# Redesigning a minibinder against UPF0235 protein EYN46_00665

The target was the archaeal UPF0235 protein EYN46_00665: MGEENPLDGITACLQKSLDDVVIIALEVRPNSSRDAITGINRWRSRLQVSVKAQAQKGAANRAVEKIIAVLLNINQSAVSITQGLTSRQKMLRIDGIGVDMVVERLSSVLKR

The starting minibinder: NNESYLRERRRIYEGFRRYMRRLLRMERETLRRLREEGSEEAARRLREIRRVMEEAKRTFKEEGFSEETIRRILEALQ

Predicted complex (target, then binder):
Amino acid sequence: MGEENPLDGITACLQKSLDDVVIIALEVRPNSSRDAITGINRWRSRLQVSVKAQAQKGAANRAVEKIIAVLLNINQSAVSITQGLTSRQKMLRIDGIGVDMVVERLSSVLKR
Amino acid sequence: NNESYLRERRRIYEGFRRYMRRLLRMERETLRRLREEGSEEAARRLREIRRVMEEAKRTFKEEGFSEETIRRILEALQ
């Protein structure tokens, strides 16, 4: 609520919850040329993710969950889309990891 | 529902406007420091602010807003 640094995008995409649960706000582009974390939408506070999969029948959701699980080196079963199942704006839940580790891994991938 | 759509569009618009206002304030402060100190750090920070502003404009247009809308927002914030 206070003045955040508008150049700091990663932490703004994350919510820490109790018991080592992290929520990531996402902006997903399906039907892309690659499966990757591509950037941050800073003014909407969303991590940008592209997937090759089409938006239909949950394929994009499963691809996104896999990308995040691989990034964090955790079981895919610990990663799930919990909101926005048919929307490009999604919320993703991660169990069993601390927010500082997520920030560290995202910082490494995004180099910013 | 049309009311829900319009409320979401307004929230997107206001979110962008508030974000750009903060960046423009930061840009003005950084320009002042660059003018007074001439430091490479101030110059790098200014370049970063401007890069982030361009990224924000691009993603705002991806939400279906026009370049003219962006111009009017920025003019009002000056």
């Amino acid at each position: 609520m206070g003045e955040e640094n508008p150049l700091d995008g990663i932490t703004a995409c994350l919510q820490k919850s109790l018991d080592d649960v992290v929520i990531i706000a996402l902006e997903v582009r399906p039907n892309s040329s690659r499966d990757a974390i591509t950037g941050i939408n800073r003014w909407r506070s969303r991590l940008q993710v592209s997937v090759k999969a089409q938006a239909q029948k949950g394929a994009a959701n499963r691809a996104v969950e896999k990308i995040i699980a691989v990034l964090l080196n955790i079981n895919q079963s610990a990663v799930s889309i919990t909101q926005g199942l048919t929307s490009r704006q999604k919320m993703l839940r991660i169990d069993g990891i601390g927010v500082d580790m997520v920030v560290e891994r995202l910082s490494s991938v995004l180099k910013r | 529902n049309n009311e829900s759509y319009l409320r979401e569009r307004r929230r997107i618009y206001e979110g962008f406007r508030r974000y750009m206002r903060r960046l423009l304030r930061m840009e003005r402060e950084t320009l002042r420091r660059l003018r007074e100190e001439g430091s490479e750090e101030a110059a790098r920070r200014l370049r970063e602010i401007r890069r982030v502003m361009e990224e924000a404009k691009r993603t705002f247009k991806e939400e279906g807003f026009s370049e003219e809308t962006i111009r009017r927002i920025l003019e009002a914030l000056q």

All structures and binding effects described here were computed, not measured.

## Mutant 1

The binder received valine in place of Ala56 and valine in place of Ile70, and predicted binding went sharply up. In helix 2, Ala56 had made a backbone hydrogen bond to target Trp43, whereas Val56 packed against that residue, plausibly giving its ring more nonpolar cover. Position 70, in helix 3, had no lasting contact either way, though its contribution could not be separated.

Elsewhere, binder Arg11 and Glu55 gained hydrogen bonds to the target backbone at Trp43 and Ile40, respectively. This mutant became the template, the best design so far and the base for further substitutions.

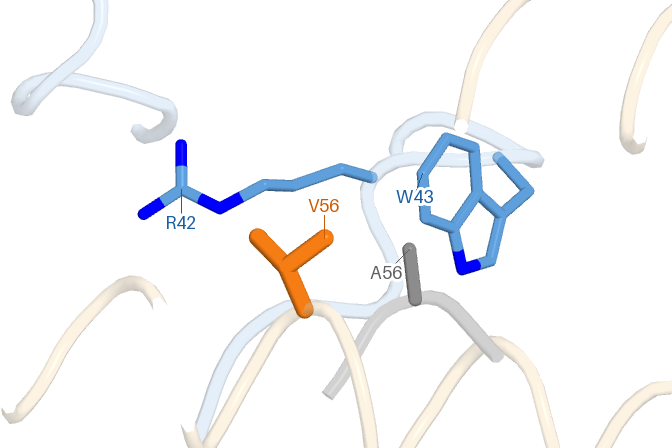
Valine (orange) in place of Ala56 (gray), with target Arg42 and Trp43 (blue). Throughout, dashed lines are the polar contacts of just the one model drawn; the text counts only contacts that most of the models share.

## Mutant 2

Compared with the template, the binder carrying tyrosine in place of Phe60 and isoleucine in place of Glu62 showed a large predicted loss of affinity. Phe60 had rested against target Trp43, while Glu62 had formed a salt bridge with target Arg29 and a hydrogen bond with target Gln48. Isoleucine's side chain can form neither bond, but the mutant could not be placed reliably, so the cause remained uncertain.

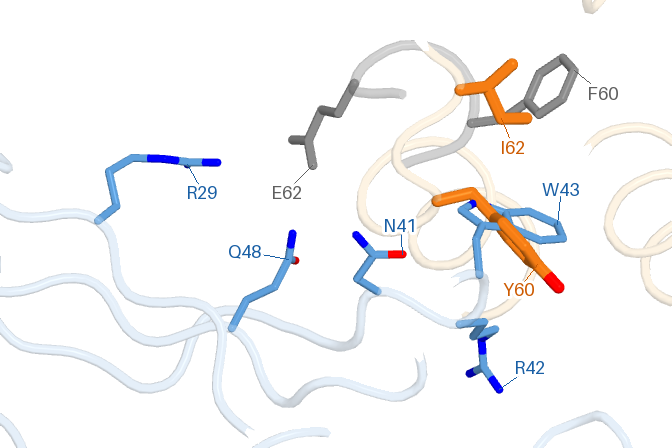
Tyrosine in place of Phe60 and isoleucine in place of Glu62, overlaid on the template's pose near target Arg29, Trp43 and Gln48.

## Mutant 3

Arginine in place of Leu31, arginine in place of Glu48 and glutamate in place of Arg58 were predicted to make a much poorer binder than the template. Position 48 still touched target Leu7, but position 58 lost its hydrogen bond to target Gln48. Position 31, in helix 1, lay outside the interface, where a new charge might have disturbed the binder's own fold.

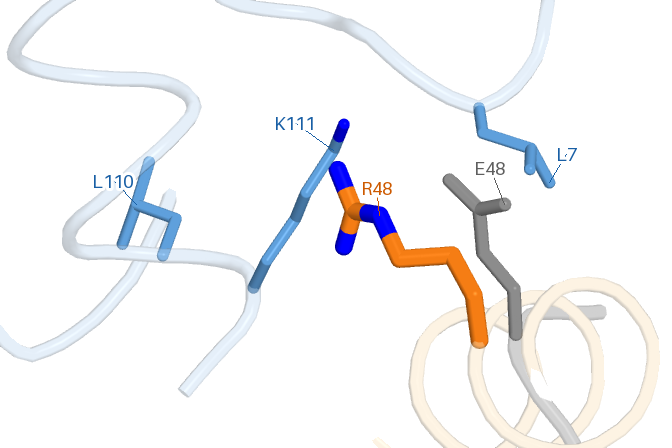
Arginine in place of Glu48, with target Leu7, Leu110 and Lys111.

## Mutant 4

For leucine in place of Tyr19, leucine in place of Arg51 and valine in place of Phe60, computed binding was far below the template's. Tyr19, in helix 1, had packed against target Pro6, Arg42 and Trp43 and hydrogen-bonded to the first two. Arg51 had only grazed the target. No dependable complex emerged, perhaps because two aromatic neighbors of target Trp43 were removed together.

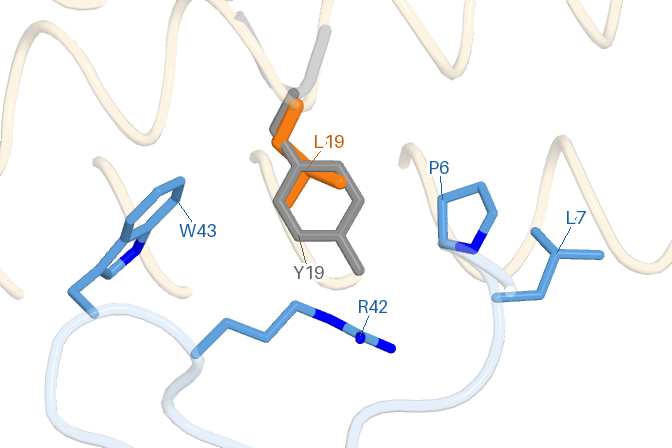
Leucine in place of Tyr19, overlaid on the template's pose near target Pro6, Arg42 and Trp43.

## Mutant 5

With isoleucine in place of Met26, asparagine in place of Thr59 and asparagine in place of Glu62, the binder lost much of the template's modelled affinity. Met26 had covered target Pro6 and Leu7, and Thr59 had hydrogen-bonded to target Trp43. The new contacts were unresolved, but neutral Asn62 could not have kept the salt bridge to target Arg29.

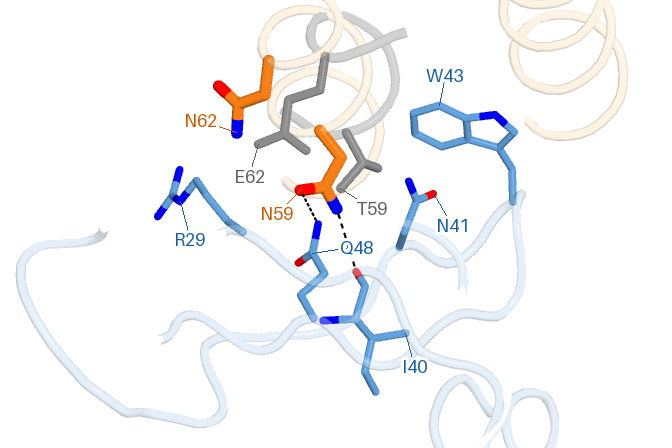
Asparagine in place of both Thr59 and Glu62, with target Arg29, Trp43 and Gln48.

## Mutant 6

Lysine in place of Arg45 and tyrosine in place of Phe60 were predicted to leave the binder far weaker than the template, with no clear binding mode. Arg45 had only brushed target Leu7. Tyr60 had now appeared in two setbacks, suggesting that its hydroxyl fitted poorly beside target Trp43, although neither mutant isolated it.

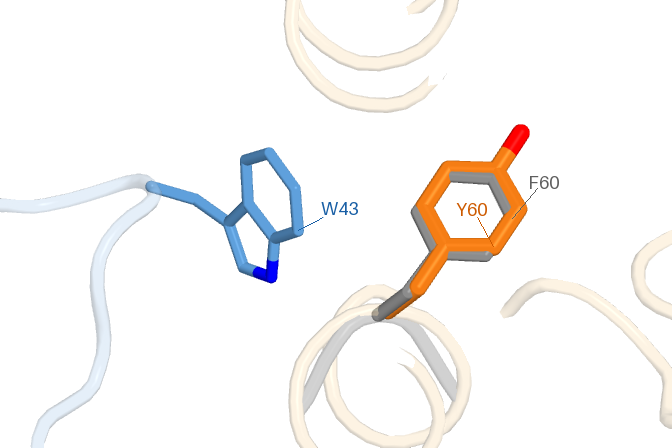
Tyrosine in place of Phe60, overlaid on the template's pose near target Trp43.

## Mutant 7

The prediction for methionine in place of Glu48 and serine in place of Glu55 was that binding went down. Met48 kept the contact with target Leu7 and added target Pro6 and Lys111. The short Ser55, however, gave up a salt bridge to target Arg42 and a hydrogen bond to the backbone of target Ile40. Binder Tyr19 and Met26 also lost packing, and these losses apparently outweighed the gains.

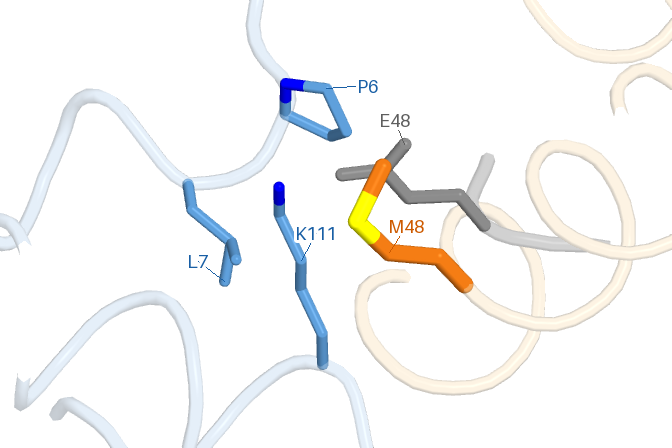
Methionine in place of Glu48, with target Pro6, Leu7 and Lys111.

## Mutant 8

Relative to the template, glycine in place of Leu23 and asparagine in place of Glu63 brought a steep drop in predicted affinity. Leu23 had touched target Pro6, and Glu63 had formed a hydrogen bond with target Asn41 and a salt bridge with target Arg44. The mutant's placement was uncertain, but glycine removes packing and tends to loosen helices, while asparagine lacks the charge for that bridge.

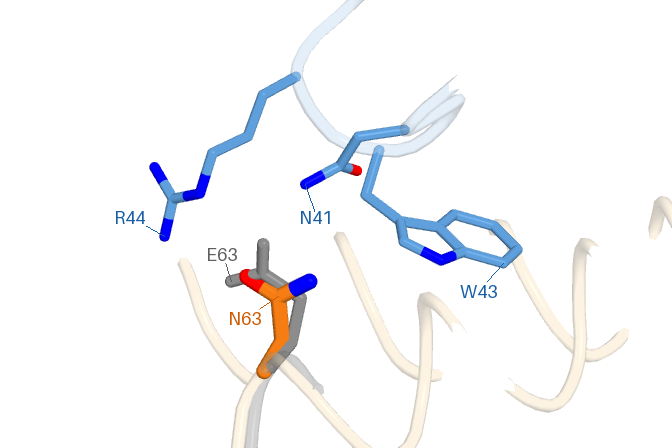
Asparagine in place of Glu63, overlaid on the template's pose near target Asn41, Trp43 and Arg44.

## Mutant 9

Isoleucine in place of Glu48, isoleucine in place of Val56 and lysine in place of Arg58 gave a binder predicted to be poorer than the template. Ile56 reached target Arg42 as well as Trp43. Yet Ile48 scarcely met target Leu7, and Lys58 lost the hydrogen bond to target Gln48, possibly because lysine lacks arginine's reach and multiple donor nitrogens.

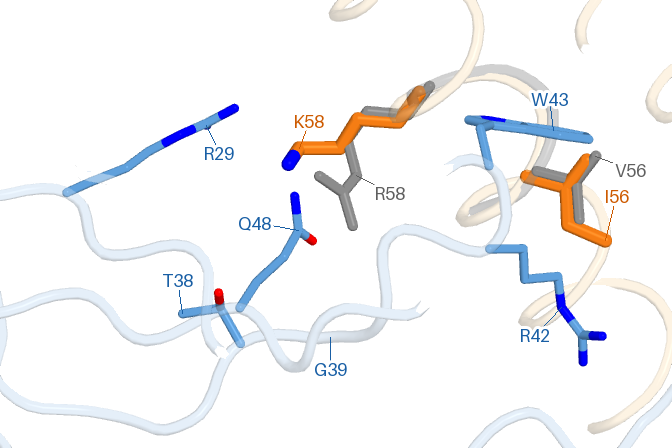
Isoleucine in place of Val56 and lysine in place of Arg58, with target Arg42, Trp43 and Gln48.

## Mutant 10

With glutamate in place of Arg51, glutamate in place of Val52 and aspartate in place of Thr59, modelled binding fell sharply, and no trustworthy complex formed. Val52 had packed against target Leu7, and Thr59 had bonded to target Trp43. Acids are costly to strip of water, so they probably suited these largely nonpolar neighbors poorly.

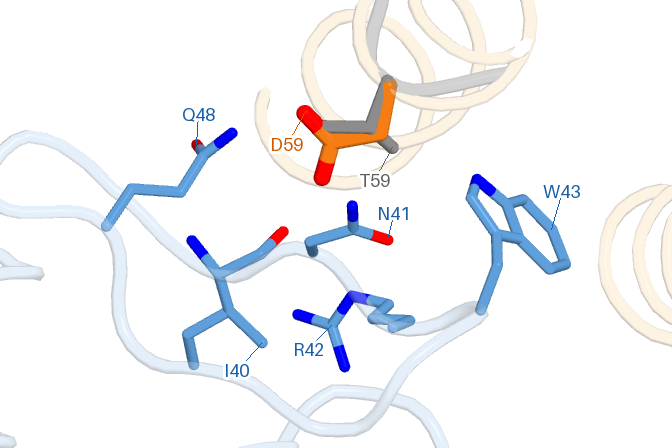
Aspartate in place of Thr59, overlaid on the template's pose near target Asn41 and Trp43.

## Mutant 11

The binder carrying phenylalanine in place of Tyr19 and alanine in place of Glu62 showed far less computed affinity than the template. Its orientation was unsettled. Phenylalanine kept the ring but lacked the hydroxyl that had presumably bonded to target Pro6 and Arg42, and alanine offered no charge to target Arg29. Either loss could have mattered.

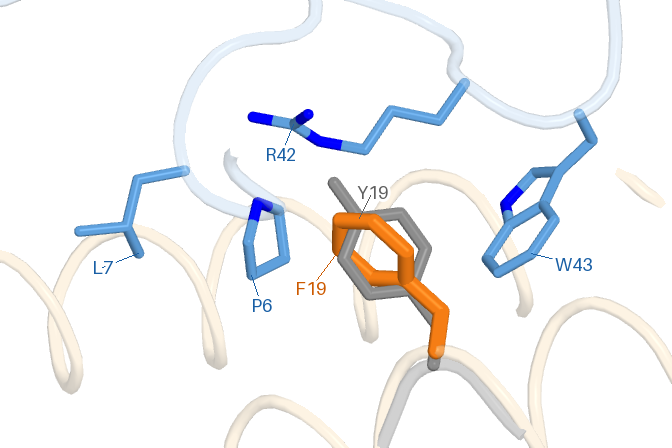
Phenylalanine in place of Tyr19, overlaid on the template's pose near target Pro6, Arg42 and Trp43.

## Mutant 12

Valine in place of Glu48 and alanine in place of Glu63 were predicted to weaken the template greatly, leaving no reliable contacts to inspect. Valine may have been too short to reach target Leu7. As in mutant 8, position 63 also lost the acid that had paired with target Arg44.

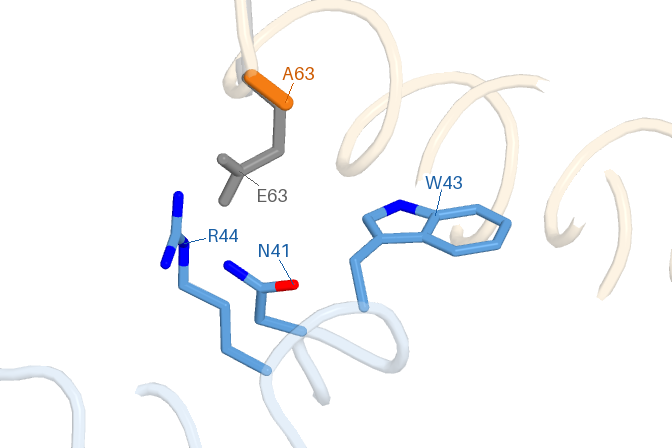
Alanine in place of Glu63, overlaid on the template's pose near target Asn41, Trp43 and Arg44.

## Mutant 13

For leucine in place of Arg22 and tyrosine in place of Arg58, predicted binding was down by a wide margin. The arginines had hydrogen-bonded to the backbone of target Glu4 and to target Gln48, respectively. No convincing arrangement was found, perhaps because both long, flexible donors were gone.

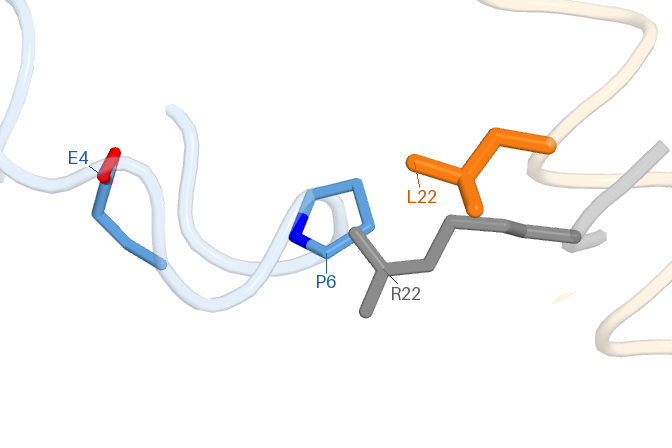
Leucine in place of Arg22, with target Glu4 and Pro6.

## Mutant 14

Against the template, glutamine in place of Gly15, phenylalanine in place of Tyr19 and aspartate in place of Thr59 produced a large loss of modelled affinity. The binder shifted, and Gln15 packed against target Trp43 and Arg44, hydrogen-bonding to the latter. Phe19 kept its packing but lost both hydrogen bonds, and binder positions 11, 55 and 59 lost theirs too. The added contacts seemingly could not replace that polar network.

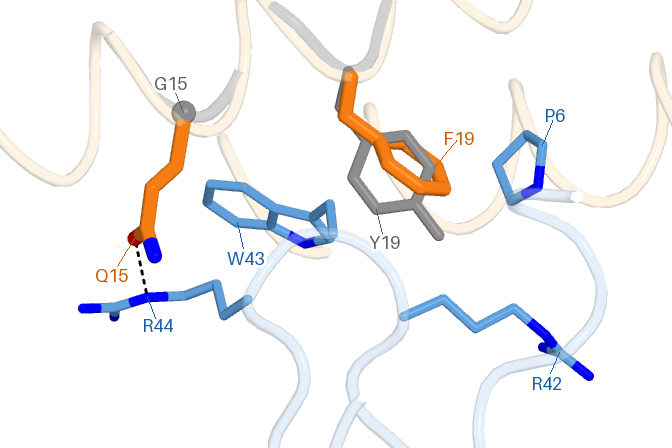
Glutamine in place of Gly15 and phenylalanine in place of Tyr19, with the template overlaid on the new pose near target Pro6, Trp43 and Arg44.

## Mutant 15

Glutamate in place of Arg58, aspartate in place of Thr59 and leucine in place of Phe60 were predicted to yield a far poorer binder than the template. This stretch of helix 2 had engaged target Asn41, Trp43 and Gln48. The mutant could not be positioned with confidence, and either the added negative charge or the missing ring may have contributed.

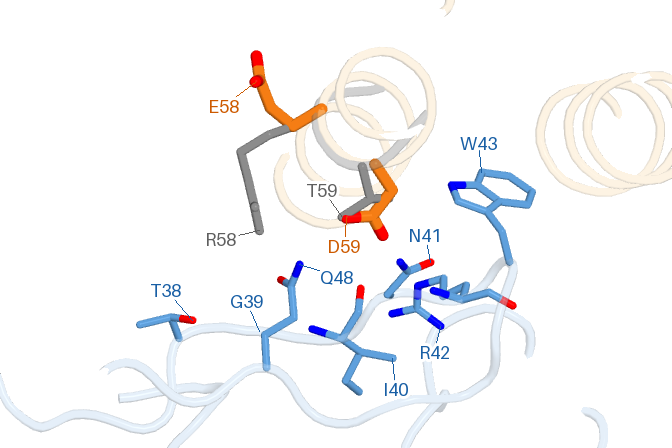
Glutamate in place of Arg58 and aspartate in place of Thr59, overlaid on the template's pose near target Asn41, Trp43 and Gln48.

## Mutant 16

With tyrosine in place of Glu8 and isoleucine in place of Arg11, computed binding dropped steeply, so the template remained mutant 1. In helix 1, Glu8 had paired with target Arg44, and Arg11 had bonded to the backbone of target Trp43. The new geometry was uncertain, but tyrosine lacks the charge, and isoleucine the side-chain donor, for those roles.

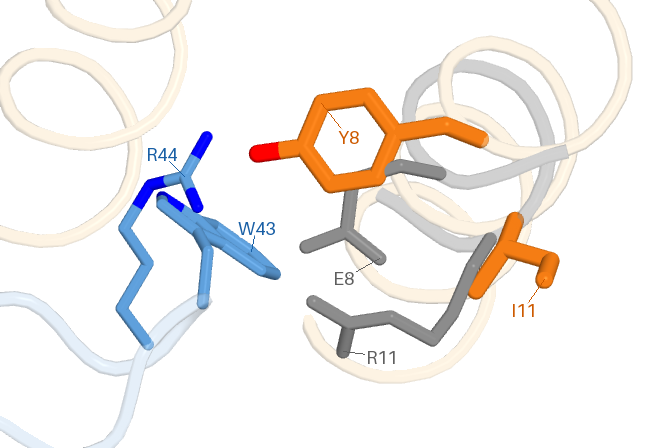
Tyrosine in place of Glu8 and isoleucine in place of Arg11, overlaid on the template's pose near target Trp43 and Arg44.

## Mutant 17

Compared with the template, the binder carrying tyrosine in place of Arg45, leucine in place of Val56 and arginine in place of Lys61 showed a large predicted gain in affinity. Tyr45 lay against target Leu7, which arginine had hardly reached, and Leu56 contacted target Arg42 as well as Trp43. Position 61 stayed clear of the target, while binder Tyr19 picked up target Met1 and binder Arg51 bonded to the backbone of target Leu110.

Fuller nonpolar packing was a plausible cause, but no single substitution could be credited, and Ile56 had reached the same two target residues in the weaker mutant 9. All three substitutions were kept.

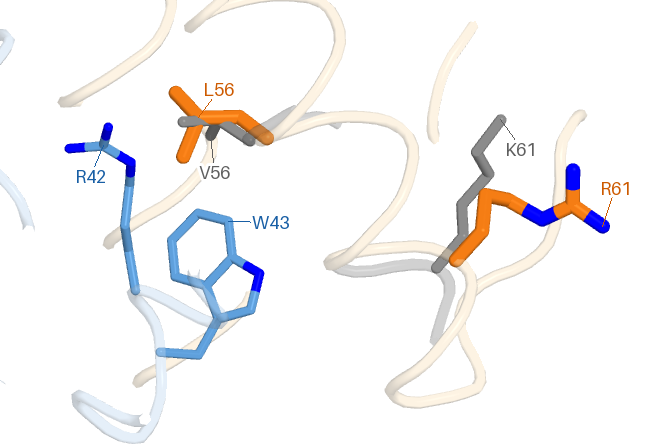
Leucine in place of Val56 and arginine in place of Lys61, with target Arg42 and Trp43.

## What the predictions favored

The best design overall was mutant 17, which differed from the start by Tyr45, Leu56, Arg61 and Val70: NNESYLRERRRIYEGFRRYMRRLLRMERETLRRLREEGSEEAARYLREIRRVMEELKRTFREEGFSEETVRRILEALQ

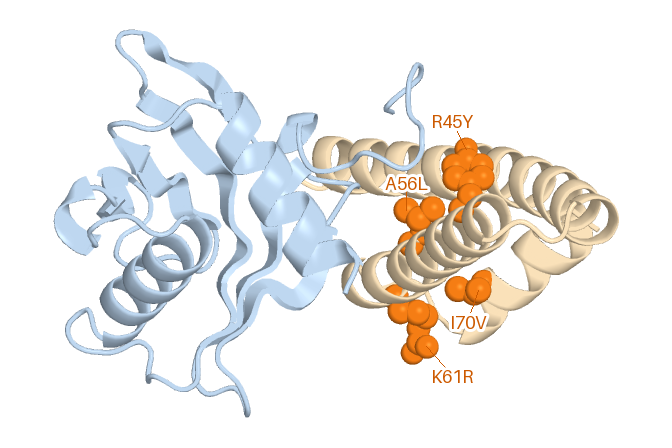
The final complex, with the target pale blue, the binder pale orange and side chains that differ from the start as orange spheres.

Because substitutions always came in groups, the preferences at single positions were inferences. The predictions favored nonpolar cover for two target loops. Binder Ile12, Phe16, Tyr19, Leu56 and Phe60 surrounded target Trp43, while binder Met26, Tyr45, Ile49 and Val52 covered target Leu7.

Around that core, they favored acids at binder positions 8, 55, 62 and 63, facing target Arg29, Arg42 and Arg44. Hydrogen bonds came from hydroxyl-bearing Tyr19 and Thr59 and from arginines at 11, 22, 51 and 58 on the binder. They disfavored designs that neutralized those acids, replaced those hydrogen-bonding residues, altered binder Phe60, or placed acids at binder positions 52, 58 or 59.